The target is the T6SS immunity protein Tdi1 C-terminal domain-containing protein from Rhodanobacteraceae.

Target sequence: MFALFEPAALEDLAPRWATRVPEYPQVFGYSSFGHLFISNAAGDTLAILATERPELFPMEATSVEAFRQAVLVDEKMRDGFFQGEKHRAVASRLGPLGQNEVYFPVPYPALGGSGAPETYDKGSVWVYLEIYGQVVGI

Starting minibinder sequence: SRAREIAEARRQLVEFFRQMGEYVPGDPEESLPPDSTAEELERAARELKKKFPKFGRFFDEIAERLARR

All structures and binding effects described here are computed predictions, not measurements.

## Design 1: Phe55Leu

Binder Phe55 sits in a loop, and its partners are unknown because the starting design has no reliable placement on the target. After Phe55Leu, the binder is predicted to lose affinity. The variant cannot be placed reliably either, so contacts offer no explanation. The starting sequence remains the working design.

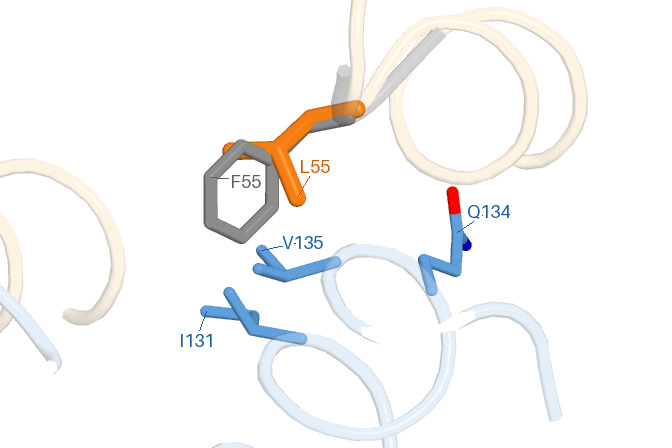
Phe55Leu near target Ile131, Gln134 and Val135, with the old binder overlaid on the new pose, the old side chain gray, the new one orange and target residues blue. In every panel, a dashed line is a polar contact in that particular model; a bond that most other predictions lack is treated as absent in the text.

## Design 2: Gln12Tyr

Gln12, in the binder's first helix, likewise has no assignable contacts. What Gln12Tyr does to predicted binding is weaken it. The pose stays uncertain with the aromatic ring in place, and glutamine is kept.

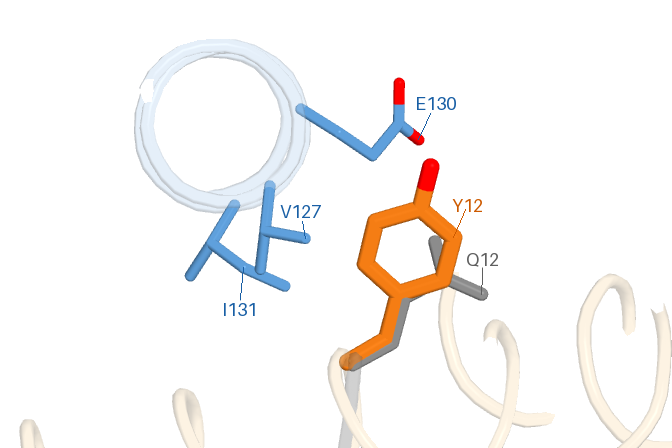
Gln12Tyr near target Val127, Glu130 and Ile131, with the old binder overlaid on the new pose.

## Design 3: Arg57Lys

Binder Arg57, in the third helix and without known partners, trades its guanidinium group for an amine. The Arg57Lys variant is expected to lose affinity. No dependable pose emerges, though the result suggests that positive charge alone does not replace arginine here.

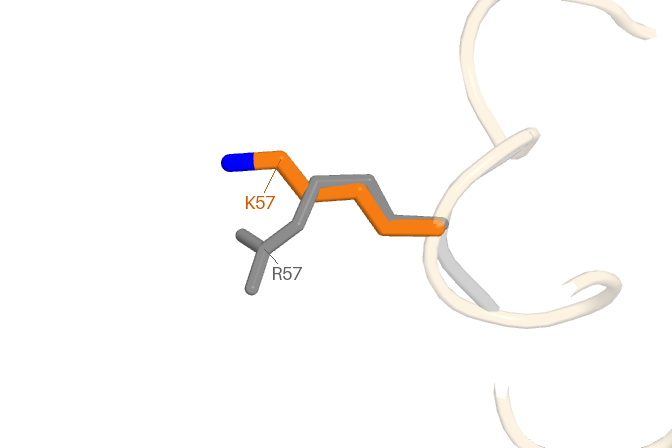
Arg57Lys, with the old binder overlaid on the new pose and no target residue close enough to draw.

## Design 4: Phe58Ile

Next along that helix, Phe58, whose contacts are also unknown, becomes a beta-branched isoleucine. Should Phe58Ile be made, recognition of the target is predicted to deteriorate. The docking remains too uncertain to say why.

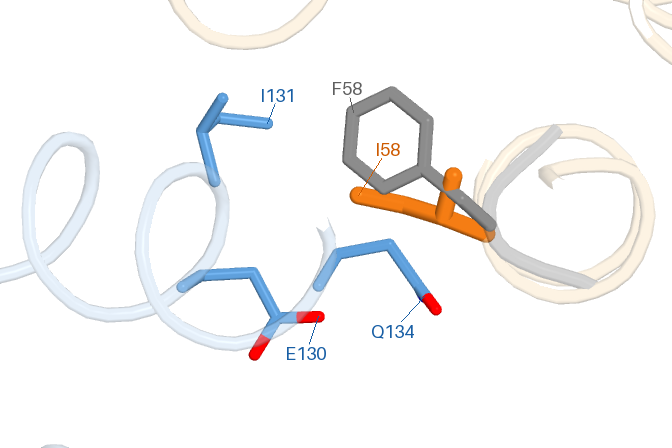
Phe58Ile near target Glu130, Ile131 and Gln134, with the old binder overlaid on the new pose.

## Design 5: Phe16Gln

Here Phe16Gln is being evaluated, making a hydrophobic first-helix residue with no established partners polar. The result is a looser predicted binder than the working design. Lost hydrophobic packing is plausible, but there is no trustworthy complex to check it against.

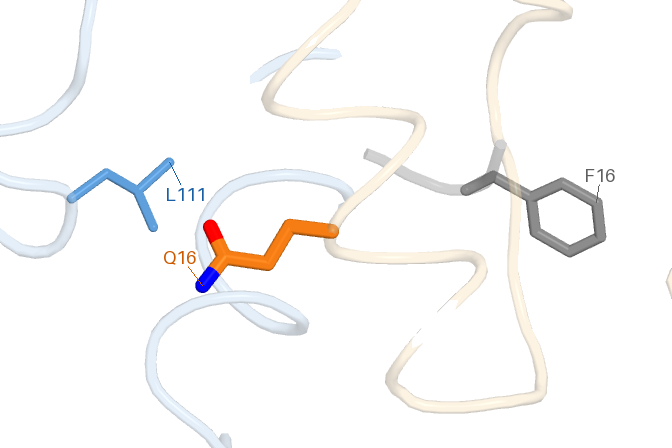
Phe16Gln near target Leu111, with the old binder overlaid on the new pose.

## Design 6: Gln19Tyr

Binder Gln19, about a turn further along the first helix, has no defined contacts. For Gln19Tyr, the prediction is a large affinity gain, and this becomes the working design.

The binder now adopts a well-defined pose. Tyr19 nestles against target Ala50, Glu52, Arg53, Phe57 and Phe81, hydrogen bonds to Glu52, and makes a backbone-to-backbone hydrogen bond with Phe81. Tyrosine probably suits this mixed patch because its ring covers nonpolar surface while its hydroxyl can serve a polar partner. Glutamine offers hydrogen bonding but much less packing surface.

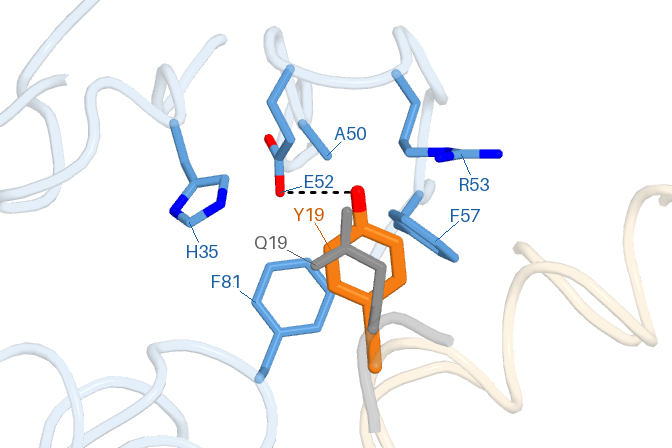
Gln19Tyr among target His35, Ala50, Glu52, Arg53, Phe57 and Phe81.

## Design 7: Arg57Glu

In this pose, binder Arg57 hydrogen bonds to target Tyr24 and the backbones of Leu46 and Met59. It also lies along target Pro58, Met59 and Glu60, with its own backbone bonding to Glu60. After Arg57Glu, the binder shows a large predicted loss of affinity.

The pose becomes unreliable. Glutamate is shorter and cannot donate arginine's side-chain hydrogen bonds, and it probably also meets repulsion from target Glu60.

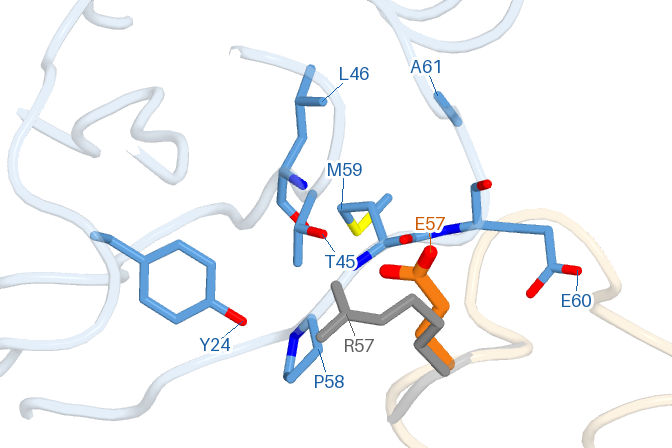
Arg57Glu overlaid on the earlier pose, near target Tyr24, Leu46, Pro58, Met59 and Glu60.

## Design 8: Phe58Met

Binder Phe58 rests on target Phe57 and Pro58 and shares a backbone hydrogen bond with Pro58. What Phe58Met does to modelled binding is weaken it greatly.

Met58 still reaches both residues, but the backbone bond is gone. Elsewhere, binder Arg18 leaves target Arg53, and binder Met20 leaves target Lys76. A flexible chain may seat the binder differently than the rigid ring does, even with the same neighbours.

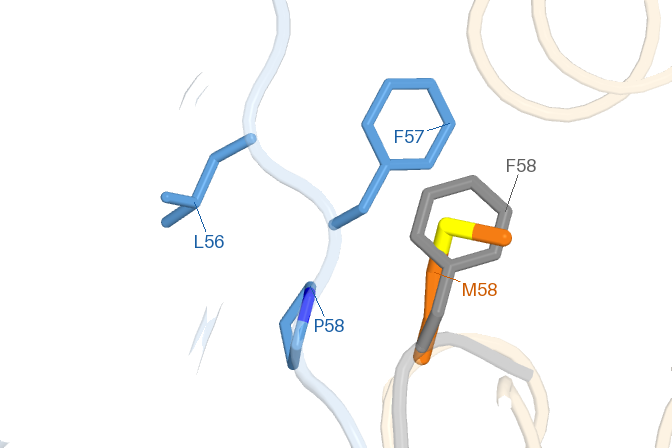
Phe58Met beside target Leu56, Phe57 and Pro58.

## Design 9: Gly56Asn and Phe58Leu

Two third-helix residues change together: Gly56, which only grazes target Glu60, and Phe58, on target Phe57 and Pro58. The Gly56Asn/Phe58Leu variant is expected to keep roughly the affinity of the working design, and neither mutation is carried forward.

Asn56 packs against target Glu60, and binder Asp60 is no longer close to that like charge. Leu58 still touches target Pro58 but loses the backbone bond and the Phe57 contact. Gains around Glu60 may offset those losses, or leucine may simply be tolerated. The paired change cannot distinguish these explanations.

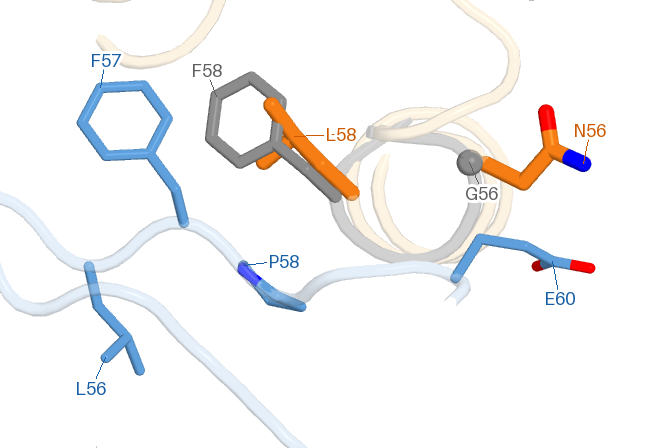
Gly56Asn and Phe58Leu beside target Leu56, Phe57, Pro58 and Glu60.

## Design 10: Gln12Tyr

This mutation returns with Tyr19 present, where binder Gln12 makes marginal contact with target Glu55. Should Gln12Tyr be made now, predicted recognition deteriorates sharply.

The variant has no dependable pose. Losing so light a contact hardly explains that, so the bulky ring may be a poor fit beside the target's glutamate.

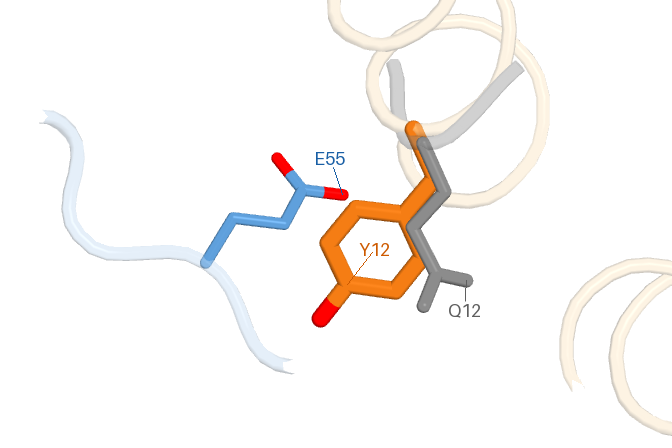
Gln12Tyr beside target Glu55.

## Design 11: Arg57Trp

Arg57Trp replaces the binder side chain that bonds to target Tyr24 and the Leu46 and Met59 backbones. The result is computed to be a far looser binder than the working design.

Its placement becomes uncertain. Tryptophan has ample surface but probably cannot reproduce the guanidinium group's spread of hydrogen bond donors, a reading that also fits lysine and glutamate.

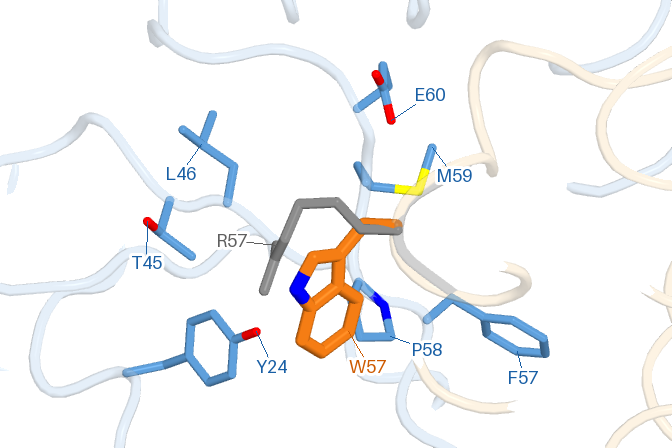
Arg57Trp overlaid on the earlier pose, near target Tyr24, Leu46, Pro58, Met59 and Glu60.

## Design 12: Phe55Leu

Binder Phe55 now reaches from its loop into a hydrophobic cluster of target Phe57, Met59, Met77 and Phe81. For Phe55Leu, the prediction is a large affinity loss.

The complex is no longer well defined. Aromatic rings and methionines make good partners for phenylalanine, and leucine probably lacks the size and flat face to span them.

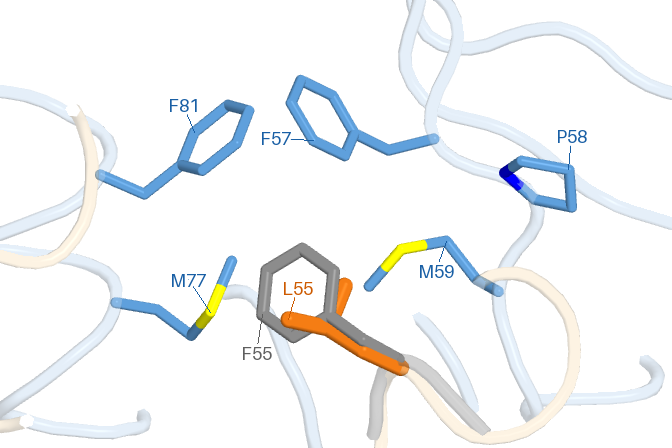
Phe55Leu overlaid on the earlier pose, among target Phe57, Pro58, Met59, Met77 and Phe81.

## Design 13: Pro53Lys

Pro53, in the same binder loop, just brushes target Glu60. After Pro53Lys, modelled affinity falls far below that of the working design.

No reliable pose remains, despite the potential for a charge pair with Glu60. Proline restricts the backbone, so its role may be to shape the loop that presents binder Phe55.

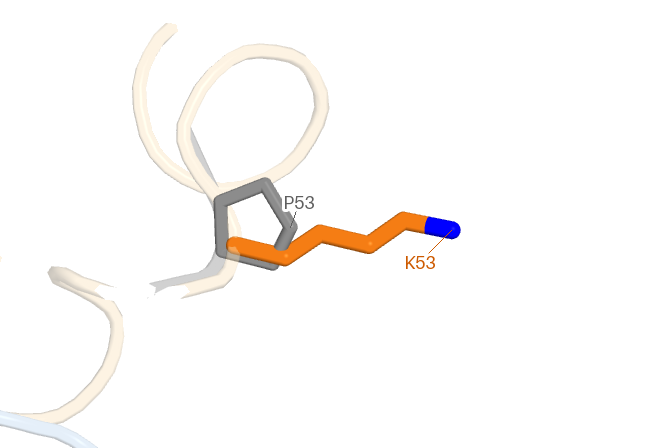
Pro53Lys overlaid on the earlier pose, with no target residue close enough to draw.

## Design 14: Tyr23Glu

Binder Tyr23, in the loop after the first helix, leans on target Lys76. What Tyr23Glu does to predicted binding is strengthen it, and the mutation joins the working design.

Glu23 keeps the Lys76 contact but sits near the like charge of target Asp79, while binder Arg18 stops packing against target Arg53. Attraction to the lysine may outweigh repulsion from the aspartate, although no salt bridge is modelled.

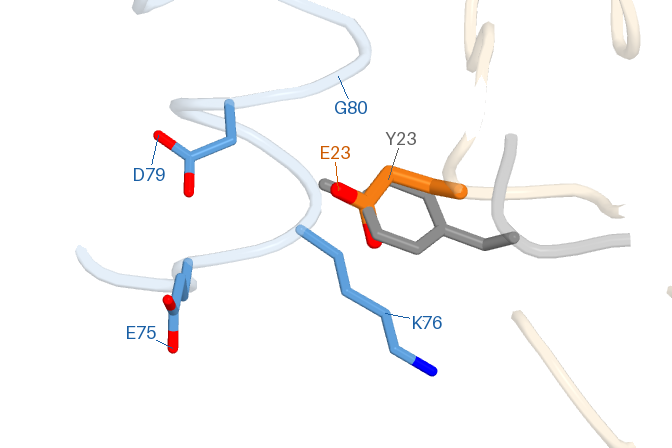
Tyr23Glu near target Glu75, Lys76, Asp79 and Gly80.

## Design 15: Gln12Arg and Lys54Thr

Binder Gln12 only skims target Glu55. Binder Lys54, in a loop, contacts target Ala70, Val71 and Asp74, with a salt bridge to Asp74 and a backbone hydrogen bond to Glu60. The Gln12Arg/Lys54Thr variant is predicted to gain affinity, and both mutations are carried forward.

Arg12 forms a salt bridge with target Glu55. Thr54 keeps the backbone bond and the Ala70 contact but gives up Val71 and Asp74. Binder Tyr19 gains a hydrogen bond to the backbone of target Arg53, and binder Arg18 moves clear of that residue's positive charge. The new salt bridge is a plausible contributor, but neither mutation is tested alone, so neither can take the credit.

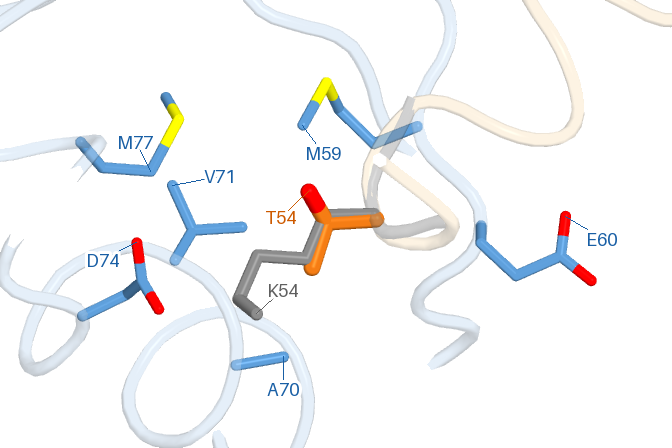
Lys54Thr near target Met59, Glu60, Ala70, Val71, Asp74 and Met77.

## Design 16: Phe58Val

Phe58Val shrinks the binder side chain lying over target Phe57 and Pro58. The resulting binder is predicted to be far looser than the working design.

Val58 touches both residues but lacks the backbone bond to Pro58. The first helix is affected too: Arg12 loses its salt bridge, Phe16 comes off target Phe57, Arg18 again approaches target Arg53, and Tyr19 trades its bond to the Arg53 backbone for one to target Phe81. Valine is short and a poor helix former, so it may shift the whole binder. The missing Pro58 bond is unlikely to be the full explanation, since the leucine double mutant also lacks it.

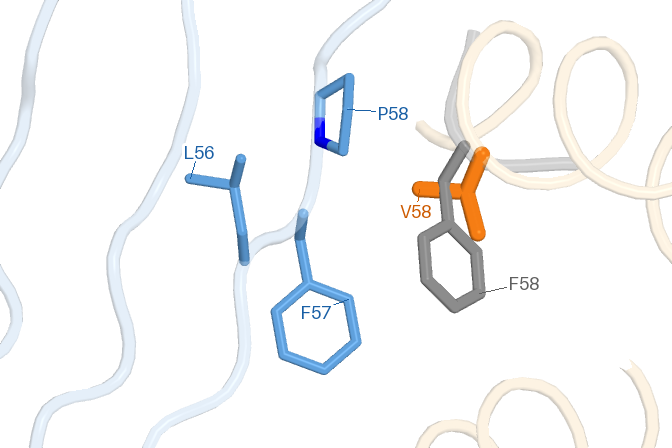
Phe58Val beside target Leu56, Phe57 and Pro58.

## Design 17: Glu23Leu

Binder Glu23 lies against target Lys76 and close to Asp79. For Glu23Leu, the prediction is an affinity loss, so glutamate stays.

Leu23 retains the Lys76 contact without the like-charge pairing. However, binder Met20 leaves Lys76, Tyr19 loses its bond to the target Arg53 backbone, and binder Arg18 nears Arg53 again. With both tyrosine and leucine trailing glutamate, negative charge seems more useful here than packing alone.

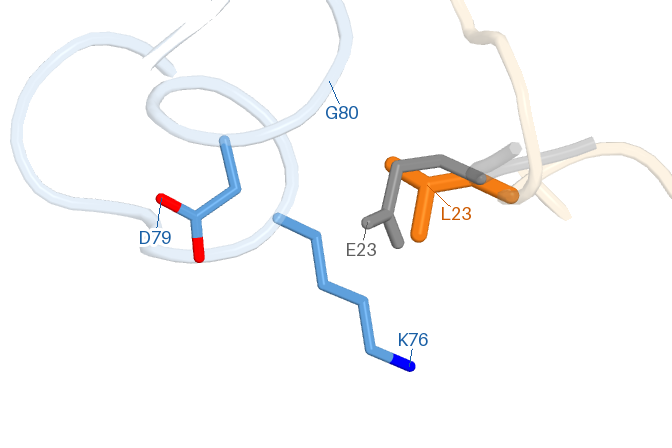
Glu23Leu near target Lys76, Asp79 and Gly80.

## Design 18: Phe52Tyr

Binder Phe52, a loop residue, has only glancing contact with target Lys76. After Phe52Tyr, predicted affinity is about level with the working design, and the mutation is not kept.

Tyr52 touches Lys76 just as lightly. Binder Glu23 gains contact with target Asp79 and Gly80, while binder Thr54 loses target Ala70. The added hydroxyl apparently finds no useful partner.

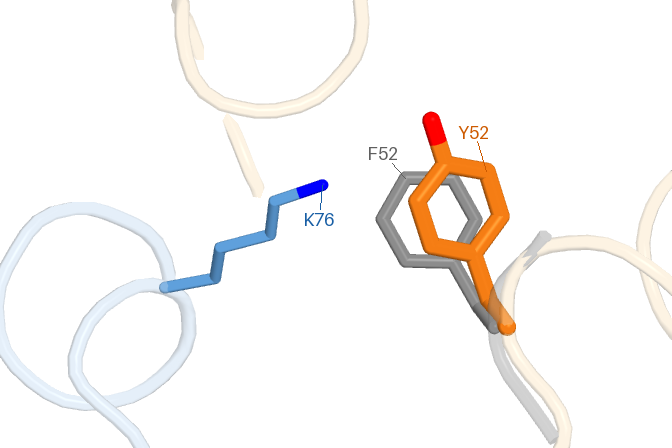
Phe52Tyr beside target Lys76.

## The final design and what the target favors

The best design overall is design 15, carrying Gln12Arg, Gln19Tyr, Tyr23Glu and Lys54Thr. Its interface is confidently modelled, and it is predicted to bind far better than the start.

Final sequence: SRAREIAEARRRLVEFFRYMGEEVPGDPEESLPPDSTAEELERAARELKKKFPTFGRFFDEIAERLARR

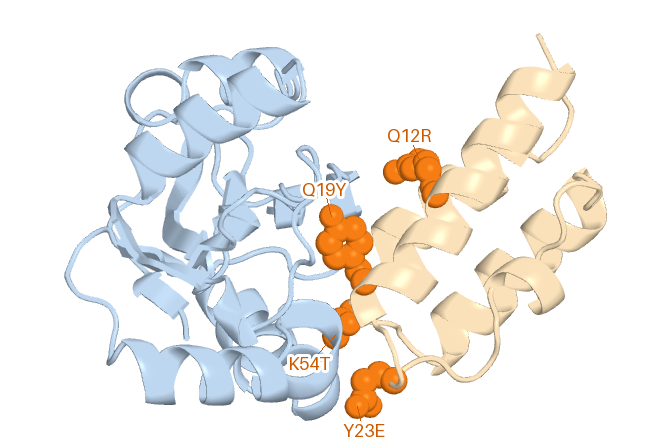
The final complex, with the target pale blue, the binder pale orange and side chains that differ from the start as orange spheres.

The predictions favor aromatic coverage of the target surface around Phe57 and Phe81. Binder Tyr19 is the clearest single gain, combining packing with hydrogen bonds to target Glu52 and Arg53. Binder Phe55 fills the cluster that includes target Met59 and Met77, while binder Phe58 covers target Phe57 and Pro58. Binder Phe16 and Met20 add nonpolar contact.

Around that core, the models favor arginine at binder position 57 for its hydrogen bonds to target Tyr24 and nearby backbone. They also favor complementary charges, with binder Glu23 beside target Lys76. In the final model, binder Arg11 and Arg12 pair with target Glu55, and binder Glu15 with target Arg53, although the benefit of Arg12 is seen only together with Thr54.

On the binder, the predictions argue against replacing Arg57, even with lysine, and against leucine at 55 or 23, tyrosine at 12 and glutamine at 16. At 58, methionine, valine and isoleucine all fare worse, and leucine only breaks even alongside Asn56. They also favor keeping Pro53 over lysine, as a residue that scarcely meets the target may still hold the contacting loop in shape.